Reading the interface of a nanobody against a DUF1870 protein

The starting design is a 120-residue nanobody that lays all three of its binding loops, CDR1 to CDR3, against a mostly helical face of a DUF1870 domain-containing protein from Enterobacterales. Every structure and binding outcome here is a prediction, untested by experiment.

Target sequence: MTNKELKALRQILALECSEAAEHIGQVTTRTWQRWEDGSRAVPDDVANEITDFATLRDNMTEDRFEEFRRKGERITLNFYMTVDEFEKATGKRNVVMWKITNSVAGECLSAGIANLI

Starting nanobody: QLQLVESGGGLVQAGGSMRLSCAASGTIRVRPMGWHRQAPGKQRELVARILISITKYDDSVKGRFTISRDNTKNTVYLQMNSLKVEDTAVYYCAAQTGYDFLDPNDEYYWGQGTQVTVSS

Backbone model:
């Protein structure tokens, strides 16, 4: 995985560098930034995990498009302004899942298949 | 159609350990997976869930059981330590049909189950 590919996947997941560093890399924000600027190689385990979350995001998005096709009308998706809102609604405090949920919802809104609440 | 085959169950003494395996017919890499159990006369209950690196455990098994996966073998494991007689049940492997780990209404593909019996 190249430094540009790591950065692109983090941005698709809507993660800040600090969030990706903490929850995916288990490293400091500075170490993550060195992976993204190319001054250090991306570890294989980090590359595999961020790729898995990106694939999960793609599959969740496809599930929503299939729901739209089945219903024949726009679907309603939650969008959470804070991790606290996400935790109250879902019972789980998970930053990566919070950001993936919002990223999917935003894509579905942009595609015209969803309203956000 | 994802097919699931459990193995590794049997008889074990209280305080012992056992590892269950669940072989899937296709990739489980980003699919929410879990273990459920059903004791005699009880309803099937969640034991553990896994999605990528995210795990969740029923309170009755926290610190004793560990769920894990091997993507190269398309296999999910349940390592059970410090087993109690109350852990006696049929254990079922489960795969969520959708990818949203937090969808409470999603359906599951189920294995046939494997018996775990903990003797005192």

Residues are numbered sequentially along each chain, not by an antibody scheme. In CDR1, binder R29 forms a salt bridge with target D52, as does R69 of the binder's framework, while binder V30 rests against target D52, T55 and L56. In CDR2, binder L51, I52 and I54 cover a hydrophobic patch made of target F53, L56 and M97, and binder S53 hydrogen-bonds to target E49. In CDR3, binder Y99 lies along target L56 and N59, with a backbone hydrogen bond to target D63. Binder D100 meets target M60, and binder L102 reaches target F86, T90 and K92.

Each round mutates the baseline, meaning the best design so far, and is judged against it.

Round 1 changes D to E at position 100 in CDR3, and computed binding goes down sharply. The aspartate sits against target M60, whereas the glutamate variant cannot be placed reliably on the target. The mutation keeps the charge and adds only a methylene group, and there are no new contacts to explain so large an effect. The aspartate stays.

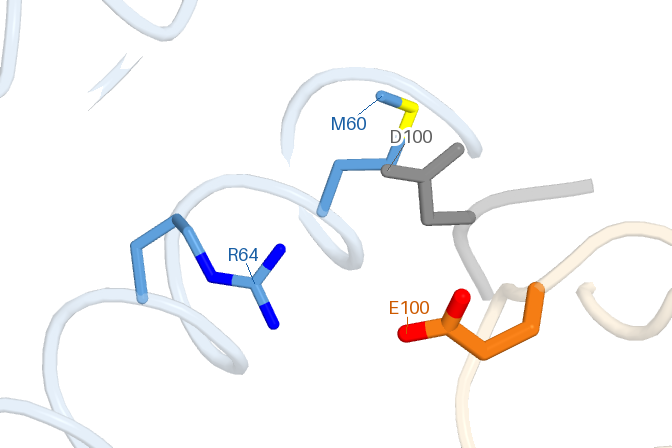
D to E at position 100, laid onto the earlier pose near target M60 and R64, with the old side chain gray, the new one orange and target residues blue. Dashes in these pictures mark polar contacts in a single prediction; the text follows the consensus of the predictions, so the two can differ.

Round 2 tries L to V at position 51 in CDR2. Computed binding goes up. Leucine touches target L56 and M97, while valine keeps only L56, so the gain does not come from added contact here. A shorter, beta-branched side chain may simply let the loop settle more comfortably. This variant becomes the baseline.

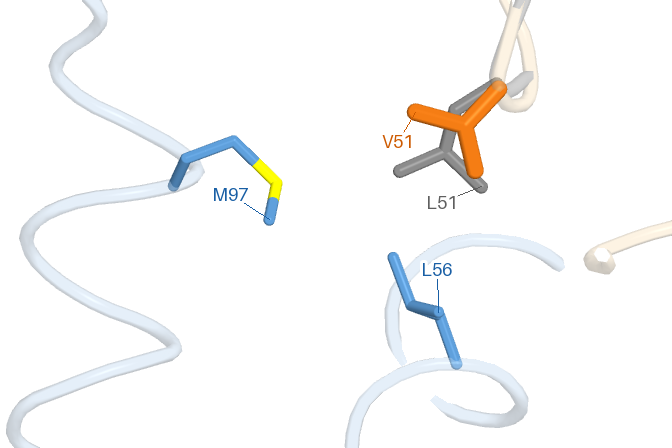
L to V at position 51, beside target L56 and M97.

With V to M at position 51 in round 3, computed binding goes far down. Methionine reaches target D52 and F53 as well as L56, but the nanobody now sits in a different pose. Taken with the leucine result, this suggests that the site suits a compact side chain and that a long one disturbs the fit. Valine is retained.

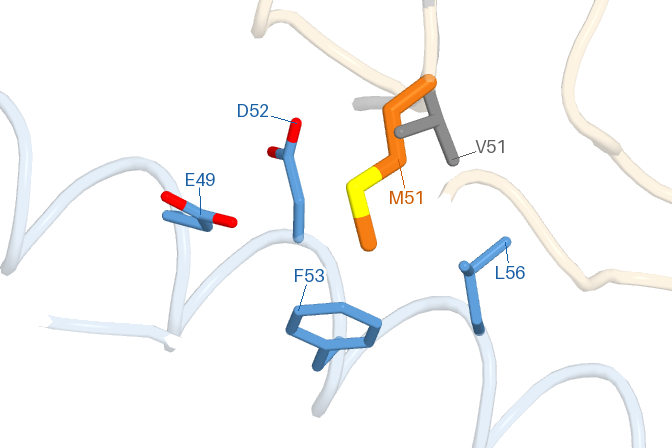
V to M at position 51, with the old binder laid onto the new pose near target E49, D52, F53 and L56.

Round 4 makes Y to I at position 99 in CDR3, and computed binding drops steeply. In the baseline, the tyrosine spreads over target L56, N59 and M60 while its backbone bonds to target D63. With isoleucine, no dependable pose emerges. Hydrophobic character alone seems insufficient for this partly polar stretch of helix, and the mutation is dropped.

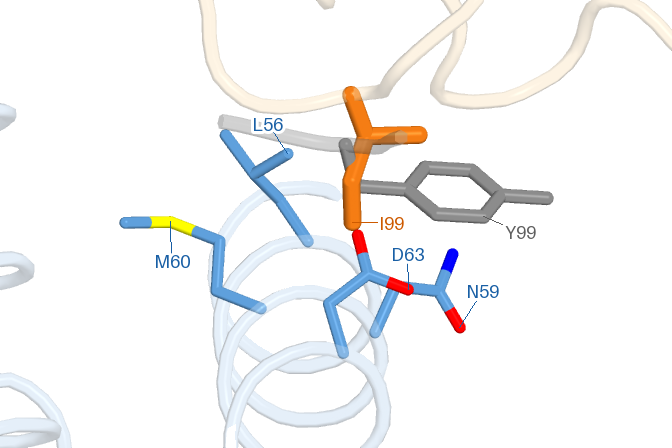
Y to I at position 99, with target L56, N59, M60 and D63.

Round 5 tests Y to N at position 99. Computed binding goes down, though less than with isoleucine. Asparagine keeps target N59, M60 and the backbone bond to D63, and adds a side-chain hydrogen bond to D63. However, neither it nor binder V30 now touches target L56. Binder D100 also loses a salt bridge that the baseline makes with target R64, while binder I54 picks up target N94. The new hydrogen bond apparently cannot replace the ring's coverage, so tyrosine stays.

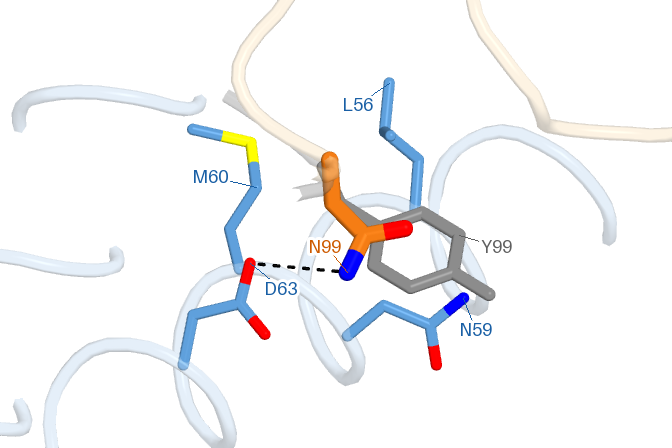
Y to N at position 99, among target L56, N59, M60 and D63.

In round 6, G to P at position 98 in CDR3 sends computed binding sharply down. The glycine only grazes target D63, yet the proline variant has no trustworthy placement. Glycine allows backbone angles that proline forbids, so the loop may need that freedom to present neighboring binder Y99. The baseline is unchanged.

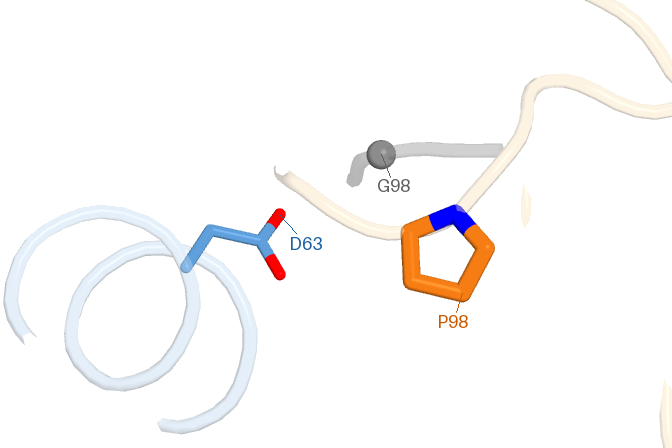
G to P at position 98, laid onto the earlier pose beside target D63.

Round 7 reverses a charge in CDR1, R to E at position 29, and computed binding falls a long way. Arginine lies against target D52 and forms a salt bridge with it; the glutamate variant yields no reliable pose. The likely reason is that an attraction gives way to repulsion between two acids. Arginine is kept.

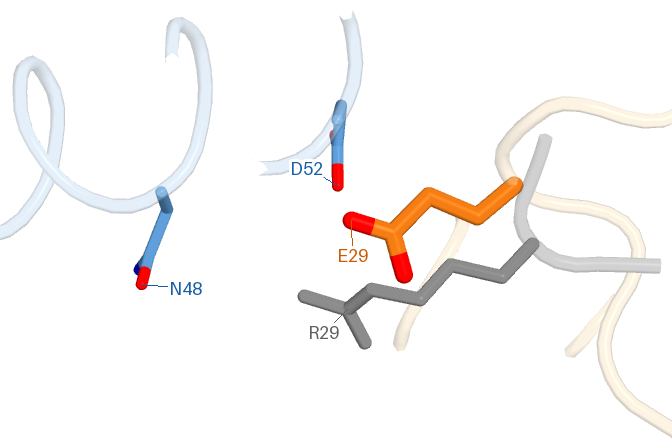
R to E at position 29, near target N48 and D52.

Round 8 introduces I to K at position 54 in CDR2. Computed binding goes down. Isoleucine nestles against target F53 and M97, but lysine finds no lasting partner, probably because its charge is poorly suited to that nonpolar surface. Elsewhere, binder R29 loses its packing against target D52, binder V51 leaves target L56, and the bridge from binder D100 to target R64 disappears, although binder L102 gains target M97. Isoleucine remains.

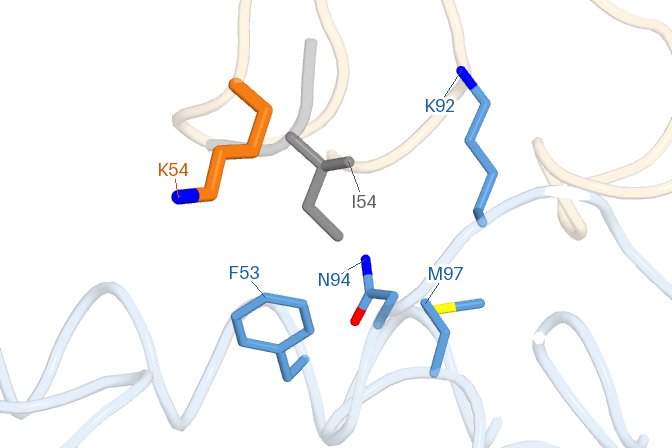
I to K at position 54, with target F53, K92, N94 and M97.

Round 9 combines I to Y at position 52, I to Y at position 54 and Y to T at position 99, and computed binding goes down heavily. In the baseline, the two isoleucines together cover target D52, F53, L56 and M97. The variant cannot be positioned with confidence. Bulky rings may crowd CDR2, or the missing ring in CDR3 may be responsible, but this round cannot separate the effects. None of the three is kept.

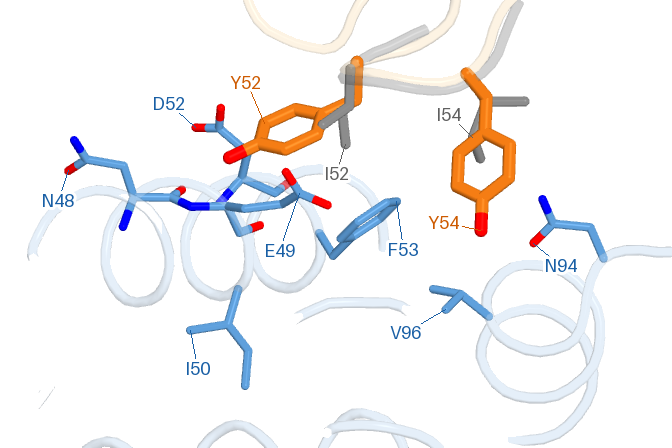
I to Y at positions 52 and 54, laid onto the earlier pose near target residues including E49, D52, F53 and N94.

After F to W at position 101 in round 10, computed binding holds about level. This CDR3 phenylalanine touches target M97, and tryptophan keeps that contact while extending to target K92. Meanwhile, binder D100 loses its salt bridge with target R64. The gain and loss may cancel, or neither may matter much. The baseline keeps phenylalanine.

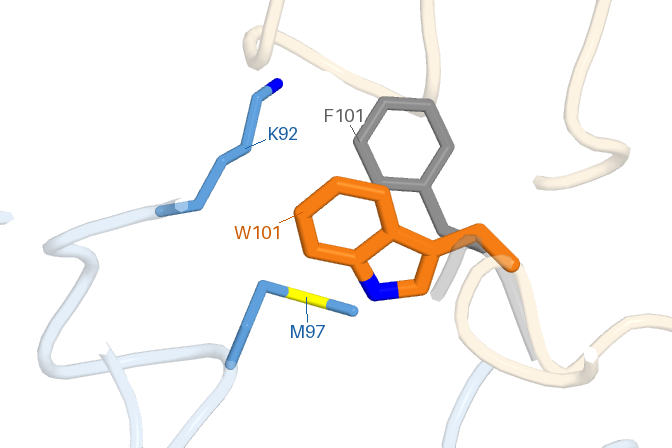
F to W at position 101, beside target K92 and M97.

Round 11 changes S to F at position 53 in CDR2, and computed binding goes down by a wide margin. Serine hydrogen-bonds to target E49. The new ring presses against target E49 and target F53 but cannot make that bond. Covering a carboxylate with a nonpolar group while removing its partner is plausibly costly, and serine stays.

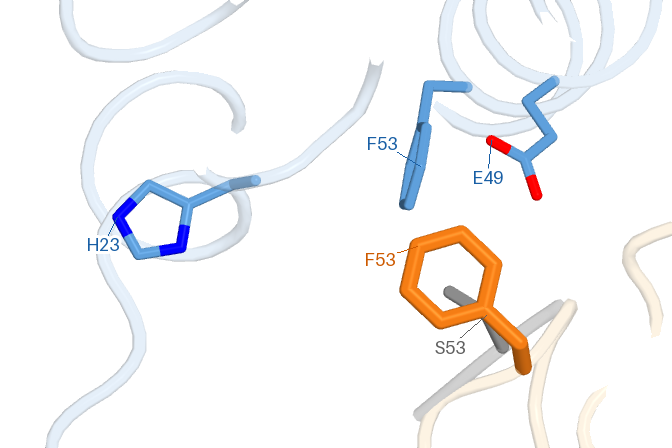
S to F at binder position 53, with target H23, E49 and F53.

Round 12 reverses a charge in CDR2, K to D at position 56, and computed binding goes up. The binder's lysine only brushes target K92, which is also positive. Aspartate settles against K92 and forms a salt bridge, so a likely repulsion becomes an attraction. Binder D56 joins V51 in the new baseline.

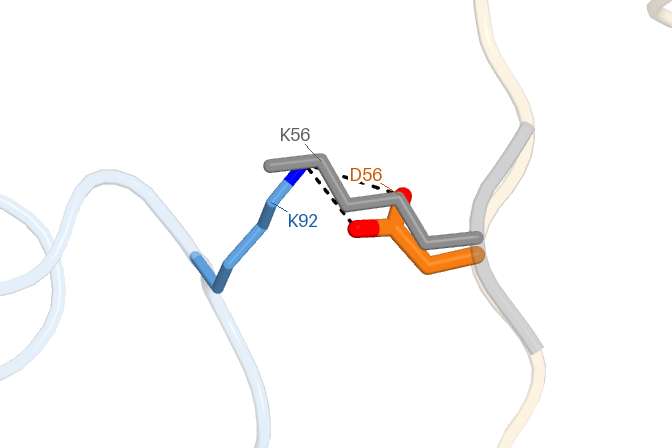
K to D at position 56, next to target K92.

Round 13 brings together R to V at position 49, I to L at position 54 and D to P at position 100. Computed binding goes down. In CDR2, position 49 loses its faint touch on target K92, and position 54 keeps target F53 but trades target N94 and M97 for V96. Proline only skims target M60 and R64, where aspartate rests against M60, and binder V51 loses target L56. Looser hydrophobic packing is a reasonable explanation, though no single mutation can be blamed. The baseline stands.

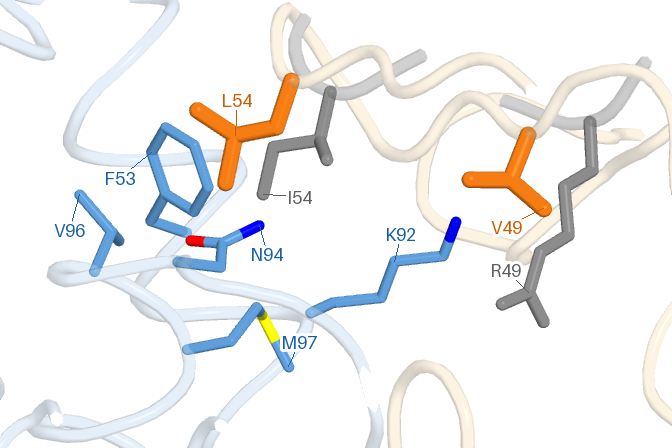
I to L at position 54 and R to V at position 49, with target F53, K92, N94, V96 and M97.

In round 14, I to V at position 52 leaves computed binding essentially unchanged. Valine meets target D52, F53 and L56 just as isoleucine does, so the extra carbon seems dispensable. Contacts shift in CDR3: binder Y99 leaves target L56, binder F101 gains target L56 and M60, and binder D100 adds a backbone hydrogen bond to target D63. With no clear advantage for valine, isoleucine is carried forward.

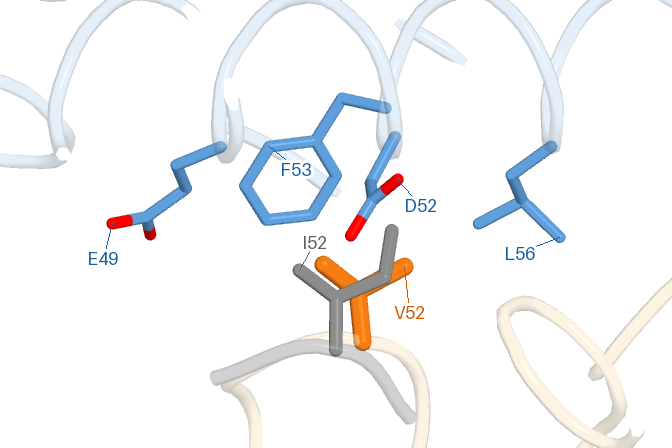
I to V at position 52, among target E49, D52, F53 and L56.

Round 15 makes three mutations in CDR3: T to I at position 97, D to W at position 100 and L to Y at position 102. Computed binding goes up. Where aspartate touches target M60, tryptophan spans target M60, D63, R64, T101 and V104 and hydrogen-bonds to the backbone of M60. Tyrosine keeps leucine's contacts with target F86, T90 and K92 and adds M97. Binder position 97 has no stable contact before or after. The broad indole ring, with its hydrogen-bond donor, is an appealing explanation, but it is not tested alone. All three mutations enter the baseline.

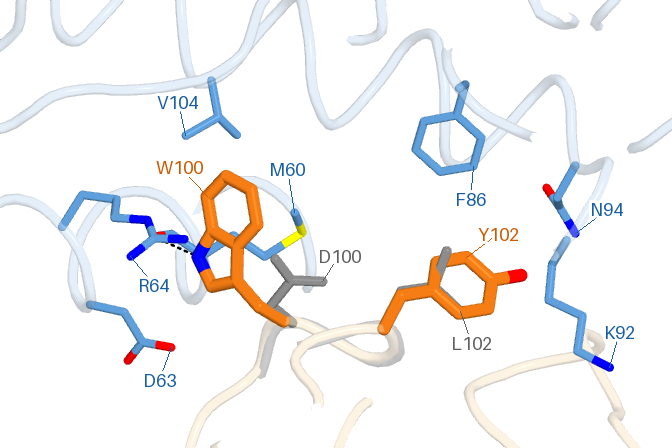
L to Y at position 102 and D to W at position 100, with target residues including M60, R64, F86 and K92.

Round 16 tries I to G at position 52, and computed binding goes steeply down. This position's contacts with target D52, F53 and L56 vanish, and new packing between binder S53 and target E49 does not compensate. Since valine is tolerated here, the site appears to need some hydrophobic bulk, and glycine may also loosen the loop. Isoleucine stays.

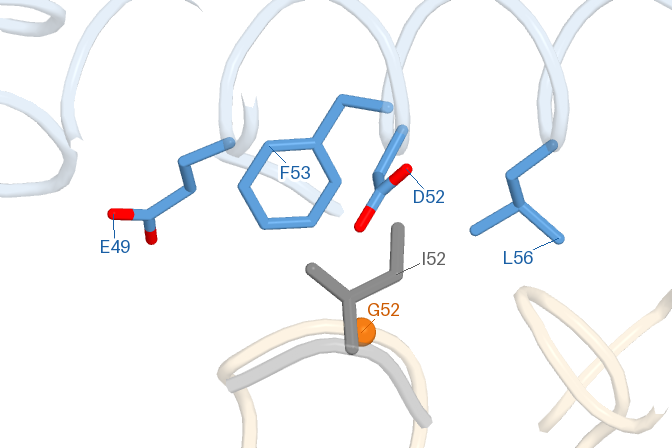
I to G at position 52, near target E49, D52, F53 and L56.

Round 17 applies R to N at position 29, Y to L at position 99 and W to Y at position 100. Computed binding falls far below the baseline. Asparagine scarcely reaches target D52, and the salt bridge is gone. Leucine retains only target N59, losing even the backbone bond to target D63. Tyrosine at 100 covers just target M60 and R64, without tryptophan's hydrogen bond. Any of these losses could contribute, and the whole set is discarded.

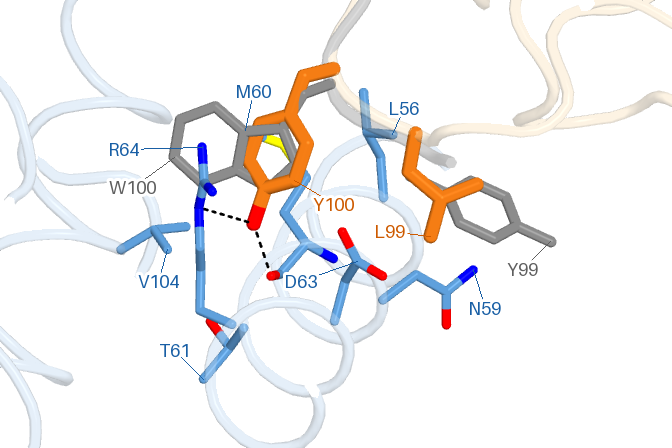
W to Y at position 100 and Y to L at position 99, with target residues including L56, N59, M60, D63 and R64.

In round 18, the mutations are D to Y at position 56, Y to S at position 99 and W to Y at position 100, and computed binding goes down sharply. Tyrosine at 56 still touches target K92 but cannot form a salt bridge. Serine adds hydrogen bonds to target D63 and the backbone of target M60, yet gives up target L56. Tyrosine at 100 reaches only target M60 and T101. The individual costs are unknown, but extra hydrogen bonds again seem unable to offset the other losses. None of these mutations is adopted.

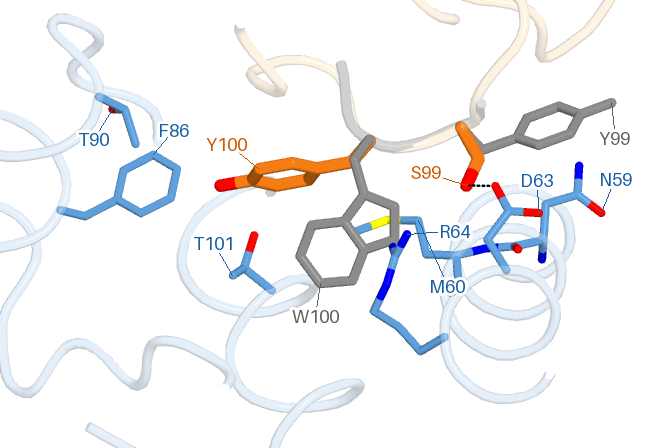
Y to S at position 99 and W to Y at position 100, with target residues including N59, M60, D63 and T101.

The best design overall is the one from round 15. It carries L to V at position 51, K to D at position 56, T to I at position 97, D to W at position 100 and L to Y at position 102. Its computed binding is far above that of the start, and its interface is predicted with confidence.

Final nanobody: QLQLVESGGGLVQAGGSMRLSCAASGTIRVRPMGWHRQAPGKQRELVARIVISITDYDDSVKGRFTISRDNTKNTVYLQMNSLKVEDTAVYYCAAQIGYWFYDPNDEYYWGQGTQVTVSS

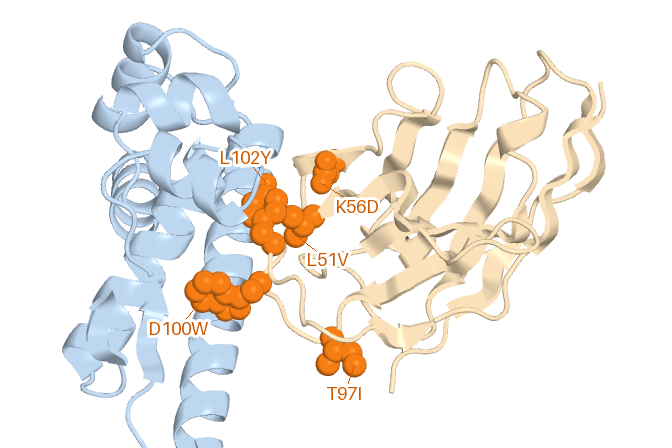
The whole final complex, with the target pale blue, the binder pale orange and the side chains that differ from the start as orange spheres.

Against this target, the predictions favor a binder that covers the hydrophobic patch of target F53, L56 and M97 with modestly sized, branched side chains: valine at binder position 51, isoleucine or valine at 52, and isoleucine at 54. Around that patch they favor matched polar partners, with binder R29 facing target D52, binder D56 facing target K92, and the small hydroxyl side chain of binder S53 bonding to target E49.

In CDR3, the predictions favor glycine at binder position 98 followed by aromatic residues. Binder Y99 lies across target L56, N59 and M60, and either phenylalanine or tryptophan serves at 101. Binder W100 and Y102 extend the interface over the target surface around M60 and F86, though their support comes only as a set with binder I97.

The changes that computed binding argues against are an acid at binder position 29, a long side chain at 51, no side chain at 52, a nonpolar ring at 53, lysine at 54 or 56, proline at 98, loss of the ring at 99 and glutamate at 100. Added contacts alone do not assure a better prediction, particularly when they cost the pose, the coverage of target L56 or a well-matched polar pair.